Nanobody design against a Sel1 repeat protein

The target was a Sel1 repeat protein from Candidatus Methanomethylophilus sp. 1R26.

Target sequence: MYNLAVMYHEGEGVPKDPQKAAEWYGKASDAGHPEAQYNLGLMLLYGNEIPADPQKALSLFEKAAKAGVQDAKDAMKLARERLSDPEQ

Starting nanobody (numbered sequentially, not by an antibody scheme): QVQLQESGGGLVQAGGSLRLSCAASGHTRSIRIVGWFRQAPGKEREFVGAINLLFDVTSYADSVKDRFTISRDNAKNTVYLEMNNLKPEDTAVYYCAASRRNKVLTGNEEKYDYWGQGTQVTVSS

Structure prediction before any mutation:
Amino acid sequence: MYNLAVMYHEGEGVPKDPQKAAEWYGKASDAGHPEAQYNLGLMLLYGNEIPADPQKALSLFEKAAKAGVQDAKDAMKLARERLSDPEQ
Amino acid sequence: QVQLQESGGGLVQAGGSLRLSCAASGHTRSIRIVGWFRQAPGKEREFVGAINLLFDVTSYADSVKDRFTISRDNAKNTVYLEMNNLKPEDTAVYYCAASRRNKVLTGNEEKYDYWGQGTQVTVSS
């Protein structure tokens, strides 16, 4: 699930498809995959490829950080800033 | 295993423009982030801007926002820094840096694993 999401996100071996990448990240995330939780969180935080959802992004980053994804800590900070100031 | 090479530096008059290139070679497949930094004489190296190549997002230091633009050409494994409306304060050695880690864009130098040798940009008044 996670590797397939990355393939669609990068466009490796298949045309790049951020929507399919988000779907497969979502499936892997629901199965508890920490890097999938992190990458889906970034997609929801940035909102350039799928609609933004900073609240859901924060929740995903918290799960990933607890599971040892250190980069999620910085992402949580950015998500909280976005929730305090909804204008980008 | 990754080599970065800056080019495009030089002398330019204030108000002018330059485009720097950061060409990557070696094991470039999983580079996620490219950052630009600069160091003026007698100053600490400072963040200019960065791009996340997976998410296609950019971030810039406030001092260069609206004047500098980062773009890329995946076919050439090259990231560009377009610098417009240059000021004497932009005079510095410019470095590109890269990370394989997919992270929030950052000006923290220790988060970048690979560094170029730098290219000089001189803006005359």
């Amino acid at each position: 699930m996670y590797n397939l999401a990355v393939m669609y996100h990068e466009g490796e071996g298949v045309p790049k498809d951020p929507q399919k990448a988000a779907e497969w990240y979502g499936k892997a995330s629901d199965a508890g995959h920490p890097e999938a939780q992190y990458n889906l969180g970034l997609m929801l935080l940035y909102g350039n490829e799928i609609p933004a959802d900073p609240q859901k992004a924060l929740s995903l980053f918290e799960k990933a950080a607890k599971a040892g994804v250190q980069d999620a800590k910085d992402a949580m900070k950015l998500a909280r800033e976005r929730l305090s100031d909804p204008e980008q | 295993q990754v080599q970065l090479q800056e080019s495009g530096g030089g002398l330019v008059q204030a108000g002018g423009s330059l485009r720097l290139s950061c060409a990557a070679s070696g094991h470039t497949r999983s580079i996620r982030i490219v950052g630009w930094f600069r160091q003026a004489p007698g100053k600490e190296r400072e963040f200019v801007g960065a791009i996340n190549l997976l998410f296609d997002v950019t971030s810039y230091a406030d001092s260069v926002k609206d004047r500098f633009t980062i773009s890329r050409d995946n076919a050439k494994n090259t990231v560009y820094l377009e610098m417009n409306n240059l000021k004497p304060e932009d005079t510095a050695v410019y470095y590109c840096a890269a990370s394989r880690r997919n992270k929030v864009l950052t000006g923290n130098e220790e988060k970048y694993d690979y560094w170029g040798q730098g290219t000089q940009v001189t803006v005359s008044s």

All structures and outcomes here were computed predictions, and none was checked by experiment.

Step 1. The F55->R variant was predicted to associate with the target far less readily than the reference, meaning the best design so far, here the starting nanobody. F55, in CDR2, had rested against target H9, N39, L42, M43 and Y46 and made a backbone hydrogen bond to target N48. With arginine, the binder could not be placed reliably. A charged, flexible side chain probably suited this partly hydrophobic pocket much less than an aromatic ring did.

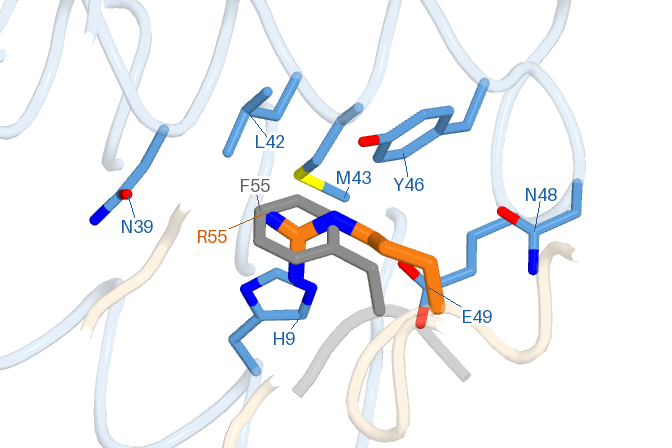
F55->R among target H9, N39, L42, M43 and Y46, with the old side chain gray, the new one orange and target residues blue. Only one of the repeated predictions is pictured each time, with dashes for its possible hydrogen bonds; a bond that most other predictions lack is treated as absent in the text.

Step 2. With V57->I and N102->L in place, the binder was predicted to underperform the reference by a wide margin. V57, in CDR2, had leaned on target Y46, while N102, in CDR3, had made a backbone hydrogen bond to target Y38 and a hydrogen bond to target N39. No trustworthy complex emerged. Leucine cannot form side-chain hydrogen bonds and isoleucine needs more room than valine, so either mutation could have contributed.

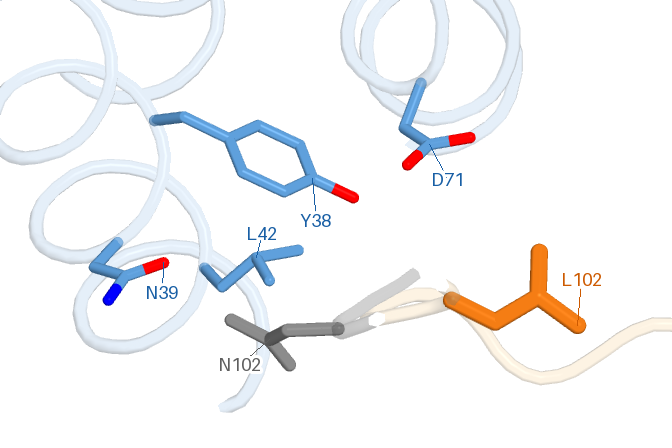
N102->L near target Y38, N39 and L42, with the variant overlaid on the earlier design's pose.

Step 3. The mutations evaluated were F55->M and N102->D, and the result was modelled as a far looser binder than the reference. Its position on the target was uncertain. Methionine kept position 55 hydrophobic but gave up the ring, and aspartate put a negative charge where a neutral amide had met target N39. The two effects could not be separated.

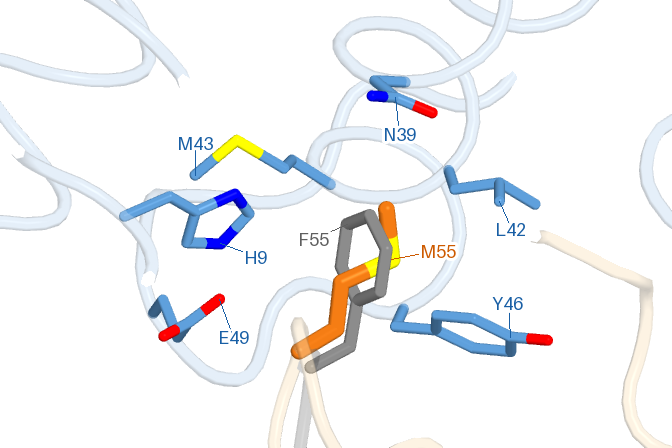
F55->M beside target H9, L42, M43 and Y46.

Step 4. Predicted binding after L105->D was better than that of the reference. This CDR3 leucine had only grazed target Y46, and the aspartate sat near target D74, a pairing of like charges that did not explain the gain. Elsewhere, binder L54 gained a backbone hydrogen bond to target H9, binder D56 a salt bridge to target K16, and binder V104 packing against target D74, while binder N102 lost its bond to target N39. The benefit may have come from a small resettling of the interface. The mutation was carried forward.

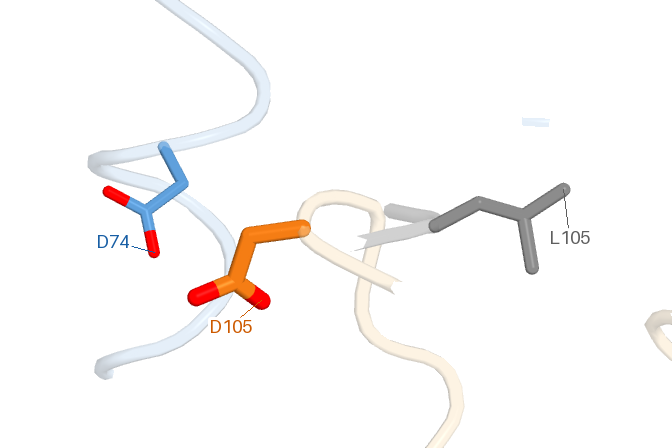
L105->D next to target D74.

Step 5. The variant with L54->S and F55->V was predicted to associate far less readily than the reference. Both CDR2 positions kept their backbone hydrogen bonds, but serine lost the leucine's packing against target H9 and E10, and valine reached only target Y46 in the pocket the ring had filled. The bridge from binder D56 to target K16 also went. Backbone bonds were apparently not enough without side-chain bulk.

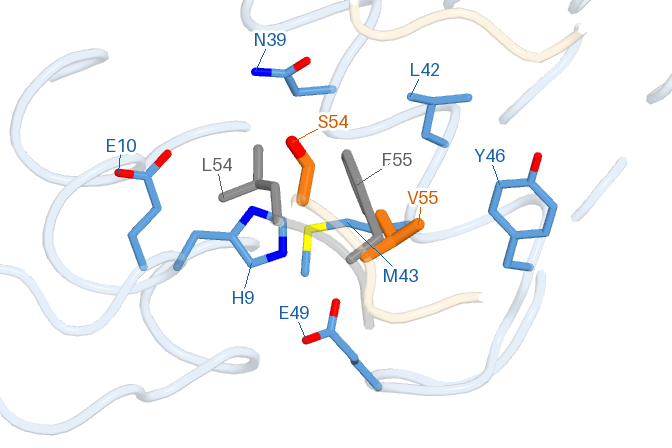
L54->S and F55->V with target H9, E10, L42, M43 and Y46.

Step 6. With K103->P and G107->A in CDR3, the binder was predicted to outperform the reference. Lysine had brushed target Y38 and D71, and proline added a light touch on target Y46. Position 107 had no consistent target contact before or after, while binder K111 gained a salt bridge to target D71. Both substitutions restrict backbone freedom and may have steadied the loop, though neither was tested alone. Both joined the reference.

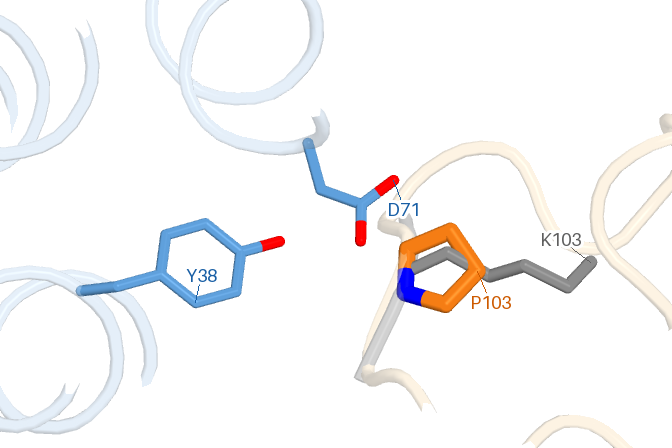
K103->P near target Y38 and D71.

Step 7. The mutation evaluated was R101->I, and it gave a far looser predicted binder than the reference. R101, in CDR3, had formed a salt bridge with target D71, which isoleucine only skimmed. Binder V104 also lost packing against target L78, and binder K111 lost a bridge to target D74. The arginine's positive charge probably helped hold the loop against this acidic part of the target.

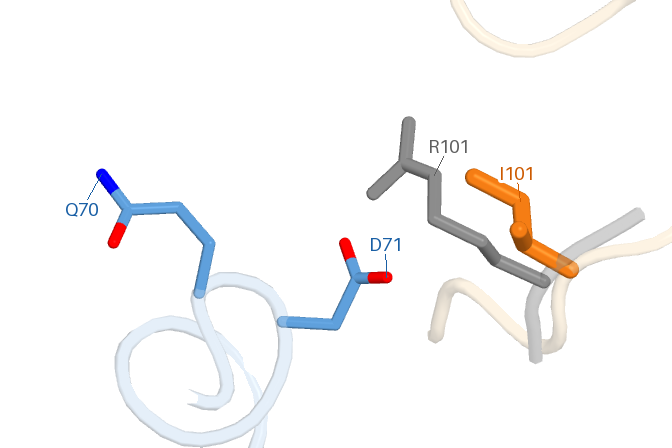
R101->I beside target Q70 and D71.

Step 8. Computed binding after R32->I and N102->E was far worse than that of the reference. R32, in CDR1, had formed a salt bridge with target E10, and binder N102 a backbone hydrogen bond with target Y38. The variant had no dependable placement. Removing a positive charge and adding a negative one plausibly worked against an acidic surface, but each mutation's share was unknown.

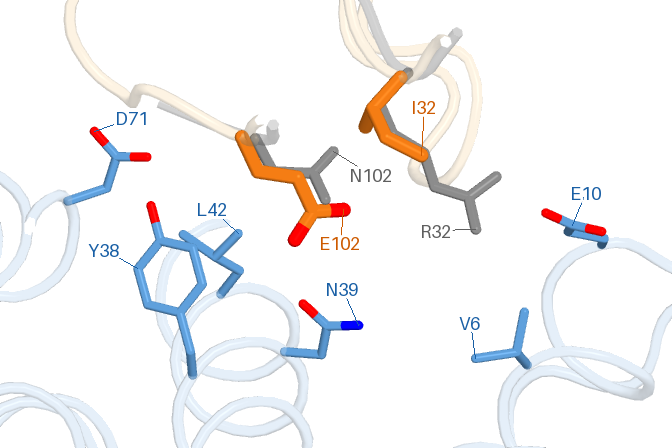
R32->I and N102->E with target E10, Y38, N39 and D71.

Step 9. The variant with I33->V and P103->L was predicted to associate more readily than the reference. Position 33, in CDR1, made no lasting target contact in either form, and leucine at 103 brushed target Y38, Y46 and D71 as proline had. Binder N102 regained its hydrogen bond to target N39 and binder D105 settled against target D74, while binder K111 lost its bridge to target D71. The gain may therefore have been indirect. Both mutations were kept.

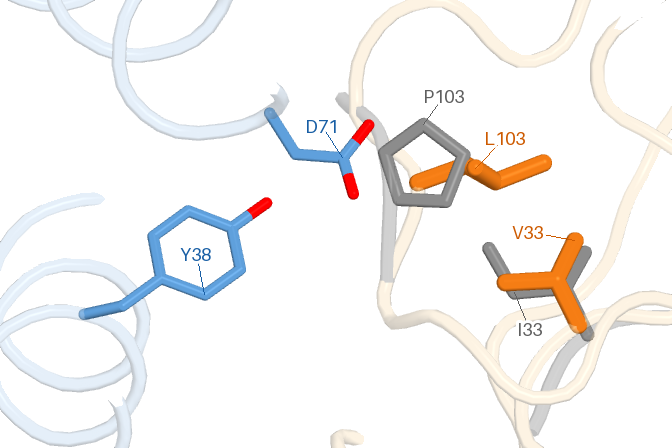
P103->L and I33->V, shown with target Y38 and D71.

Step 10. With L103->T and D105->N in place, the binder was expected to underperform the reference. Threonine no longer reached target Y46, while asparagine still lay against target D74, now without a like charge. Salt bridges appeared from binder D56 to target K16 and from binder K111 to target D71. Most of these changes looked favorable, so the contacts explained the decline poorly.

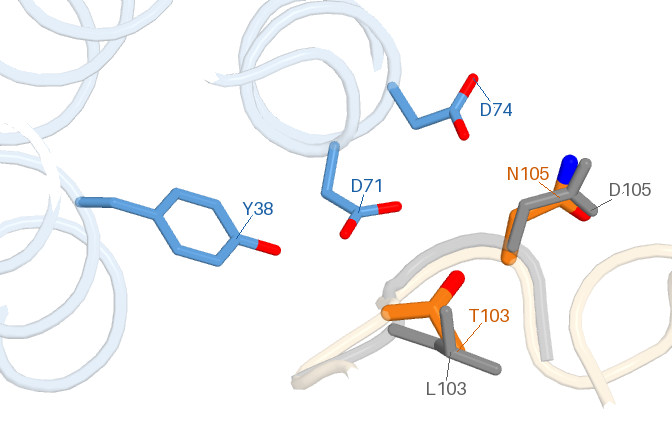
L103->T and D105->N near target Y38, D71 and D74.

Step 11. The mutation evaluated was V104->Y, and the result was modelled as a looser binder than the reference. This CDR3 valine had sat against target D74 and A75. Tyrosine spread over target L42, L45, Y46, A75, L78, A79 and R82 and hydrogen bonded to the last, and binder R101 and D105 also gained packing. However, binder R29 lost packing against target E12, and binder L54 its backbone bond to target H9. The large ring may have improved its own surroundings at the expense of the other loops.

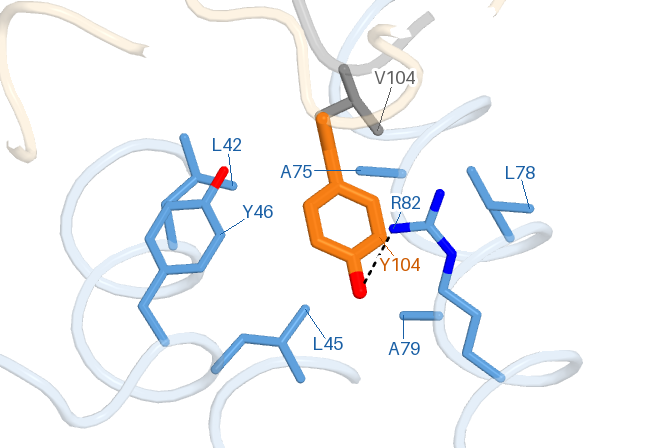
V104->Y among target L42, Y46, A75, L78 and R82.

Step 12. Predicted binding after D56->S and R101->H was worse than that of the reference. Position 56, in CDR2, stayed peripheral, grazing target N48 before and both K16 and N48 after. Histidine, shorter than arginine and mostly uncharged, lost the salt bridge to target D71, although binder K111 picked one up. That loss was a plausible cause given step 7, but a contribution from the serine could not be excluded.

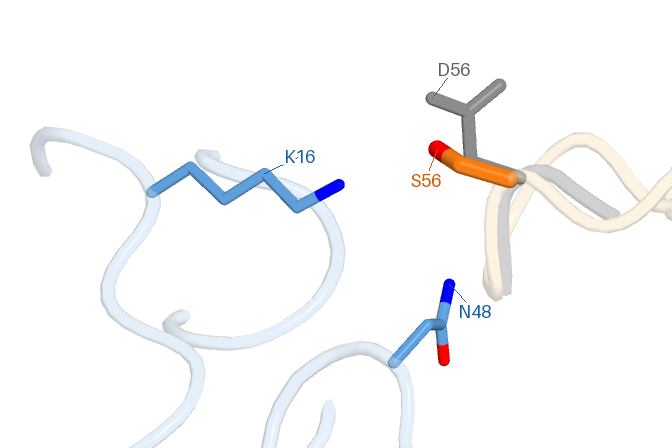
D56->S beside target K16 and N48.

Step 13. The L103->G variant was predicted to associate less readily than the reference. Glycine kept faint contact with target Y38 and D71 but not Y46, and binder D105 no longer rested on target D74. Lysine and threonine at 103 had also missed target Y46, so that light touch may have mattered. Glycine could also have made the loop more flexible.

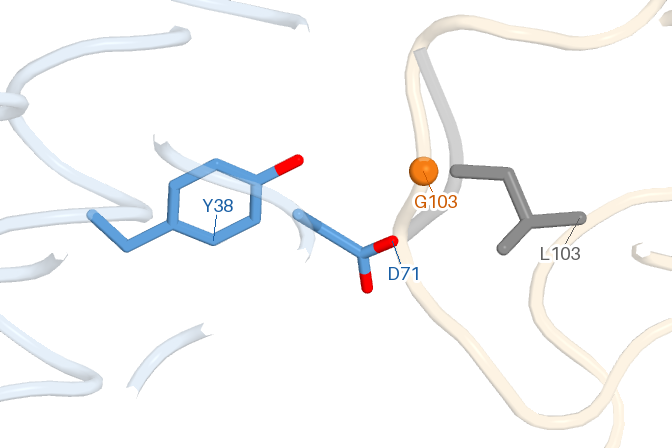
L103->G near target Y38 and D71.

Step 14. With R29->H in place, the binder was predicted to roughly match the reference, which stayed unchanged. R29, in CDR1, had lain against target E12 and formed a salt bridge with it, whereas histidine only grazed target E10. This bridge to a target loop apparently added little, perhaps because water competed well for both charges.

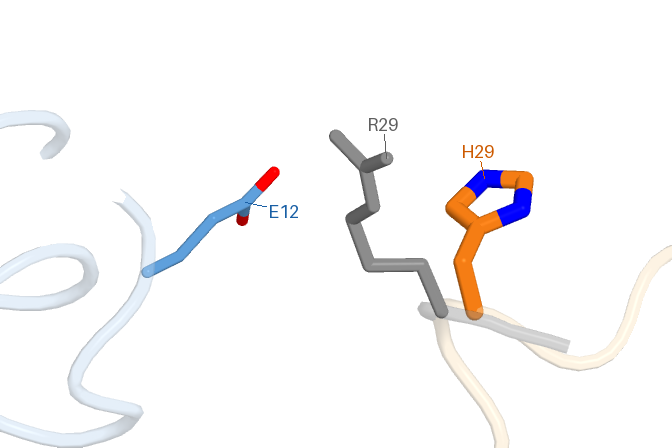
R29->H next to target E12.

Step 15. The mutations evaluated were R101->Y and V104->E, and they gave a far looser predicted binder than the reference. No reliable bound arrangement was found. Tyrosine removed the charge that had paired with target D71, and glutamate put an acid where valine had met target D74 and A75. Together they probably set CDR3 at odds with this acidic helix.

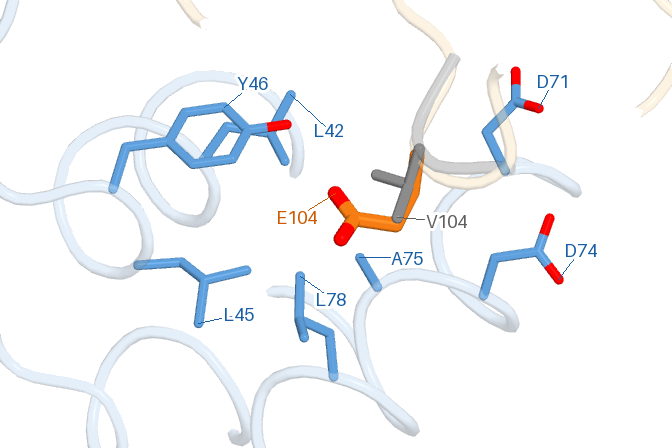
V104->E near target D71, D74, A75 and L78, with the variant overlaid on the earlier design's pose.

Step 16. Computed binding after D56->F and R101->L was far worse than that of the reference. Phenylalanine lay against target K16, whereas aspartate had only brushed target N48. Leucine lost the bridge to target D71 and merely skimmed it and Q70, and binder D105 lost packing against target D74. As in step 12, binder K111 bridged to target D71, seemingly without making up for the arginine.

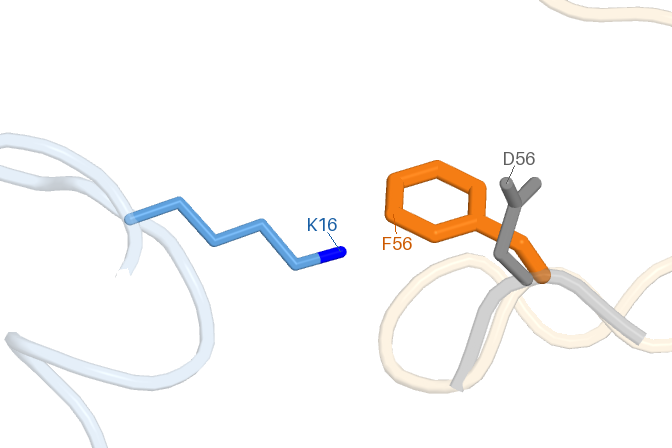
D56->F beside target K16.

Step 17. The variant with F55->I and V104->I was predicted to associate far less readily than the reference. Isoleucine at 55 kept the backbone bond to target N48 and the packing against target L42 and Y46, but lost H9, N39 and M43. Isoleucine at 104 added target L42, Y46 and L78 to the valine's contacts. The underfilled pocket at 55 was a likely cause, although this step did not isolate it.

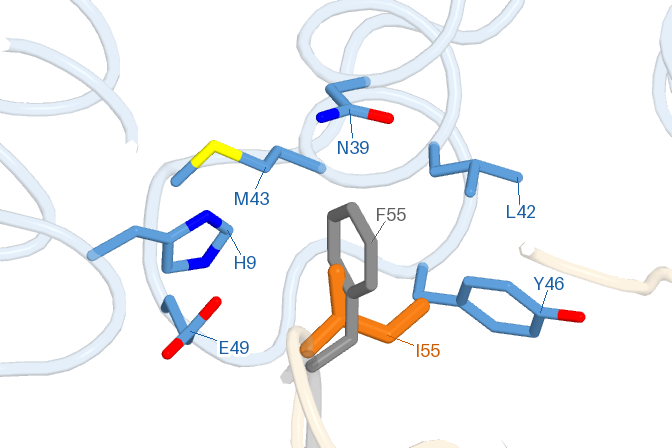
F55->I among target H9, N39, L42, M43 and Y46.

Step 18. With N102->K in place, the binder was expected to underperform the reference. Lysine preserved the hydrogen bonds to target Y38 and N39, lay against both, and added a salt bridge to target E35. It gave up the asparagine's packing against target L42, and binder R29 lost packing against target E12. The compact, neutral amide may simply have fitted this site better.

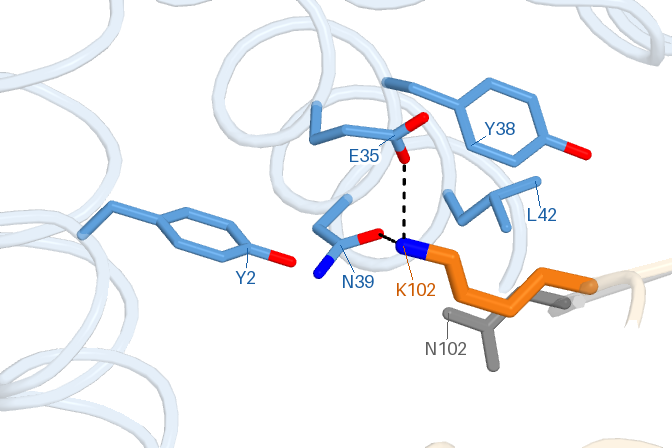
N102->K with target E35, Y38, N39 and L42.

Step 19. The mutations evaluated were D105->W and K111->H, and the result was modelled as a looser binder than the reference. In CDR3, D105 had rested on target D74 and K111 had formed a salt bridge with it, but both replacements only grazed that residue. Losing these contacts apparently outweighed any relief from separating the two acids, and neither mutation could be singled out.

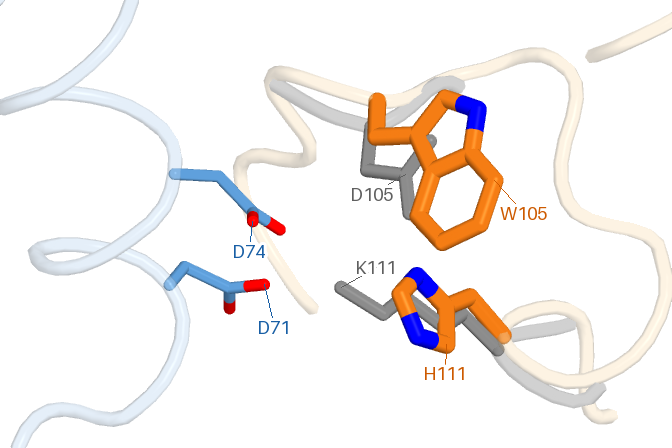
D105->W and K111->H near target D71 and D74.

The best design overall was the one from step 9, which differed from the start by I33->V, K103->L, L105->D and G107->A. It was predicted to bind far better than the starting nanobody, and its interface was modelled with confidence.

Final sequence: QVQLQESGGGLVQAGGSLRLSCAASGHTRSIRVVGWFRQAPGKEREFVGAINLLFDVTSYADSVKDRFTISRDNAKNTVYLEMNNLKPEDTAVYYCAASRRNLVDTANEEKYDYWGQGTQVTVSS

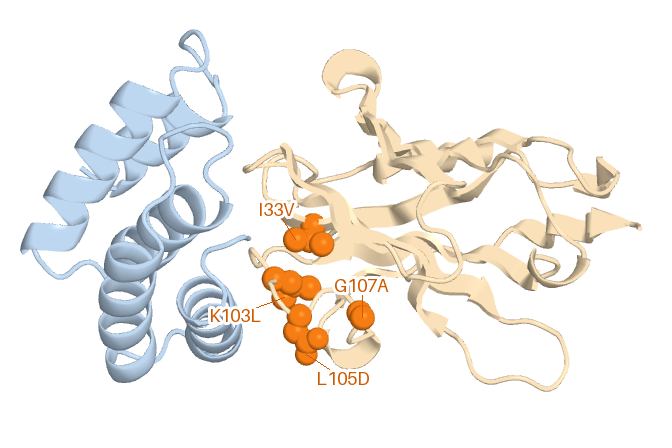
The whole final complex, with the target pale blue, the binder pale orange and the side chains that differ from the start as orange spheres.

The predictions favored a binder anchored by phenylalanine at 55, filling the pocket of target H9, N39, L42, M43 and Y46, and by arginine at 101, paired with target D71. They also favored a neutral asparagine at 102, bonded to target Y38 and N39, and a small hydrophobic valine at 104, against target D74 and A75. Binder R32 and K111 supplied positive charges for target E10 and D74, and binder L54 and V57 supplied nonpolar packing around F55, although these four were only changed alongside other positions. Binder position 29 tolerated histidine.

The predicted gains came from positions with little initial target contact. Aspartate was preferred to leucine at 105 despite the nearby target acid, and leucine was preferred to glycine at 103, while V33 and A107 were never assessed separately. The predictions argued against shrinking or charging position 55, removing the charge at 101, replacing the amide at 102, or putting a large ring at 104. They also gave no reason to pursue extra contacts for their own sake, since Y104 and K102 each added some and still lowered predicted binding.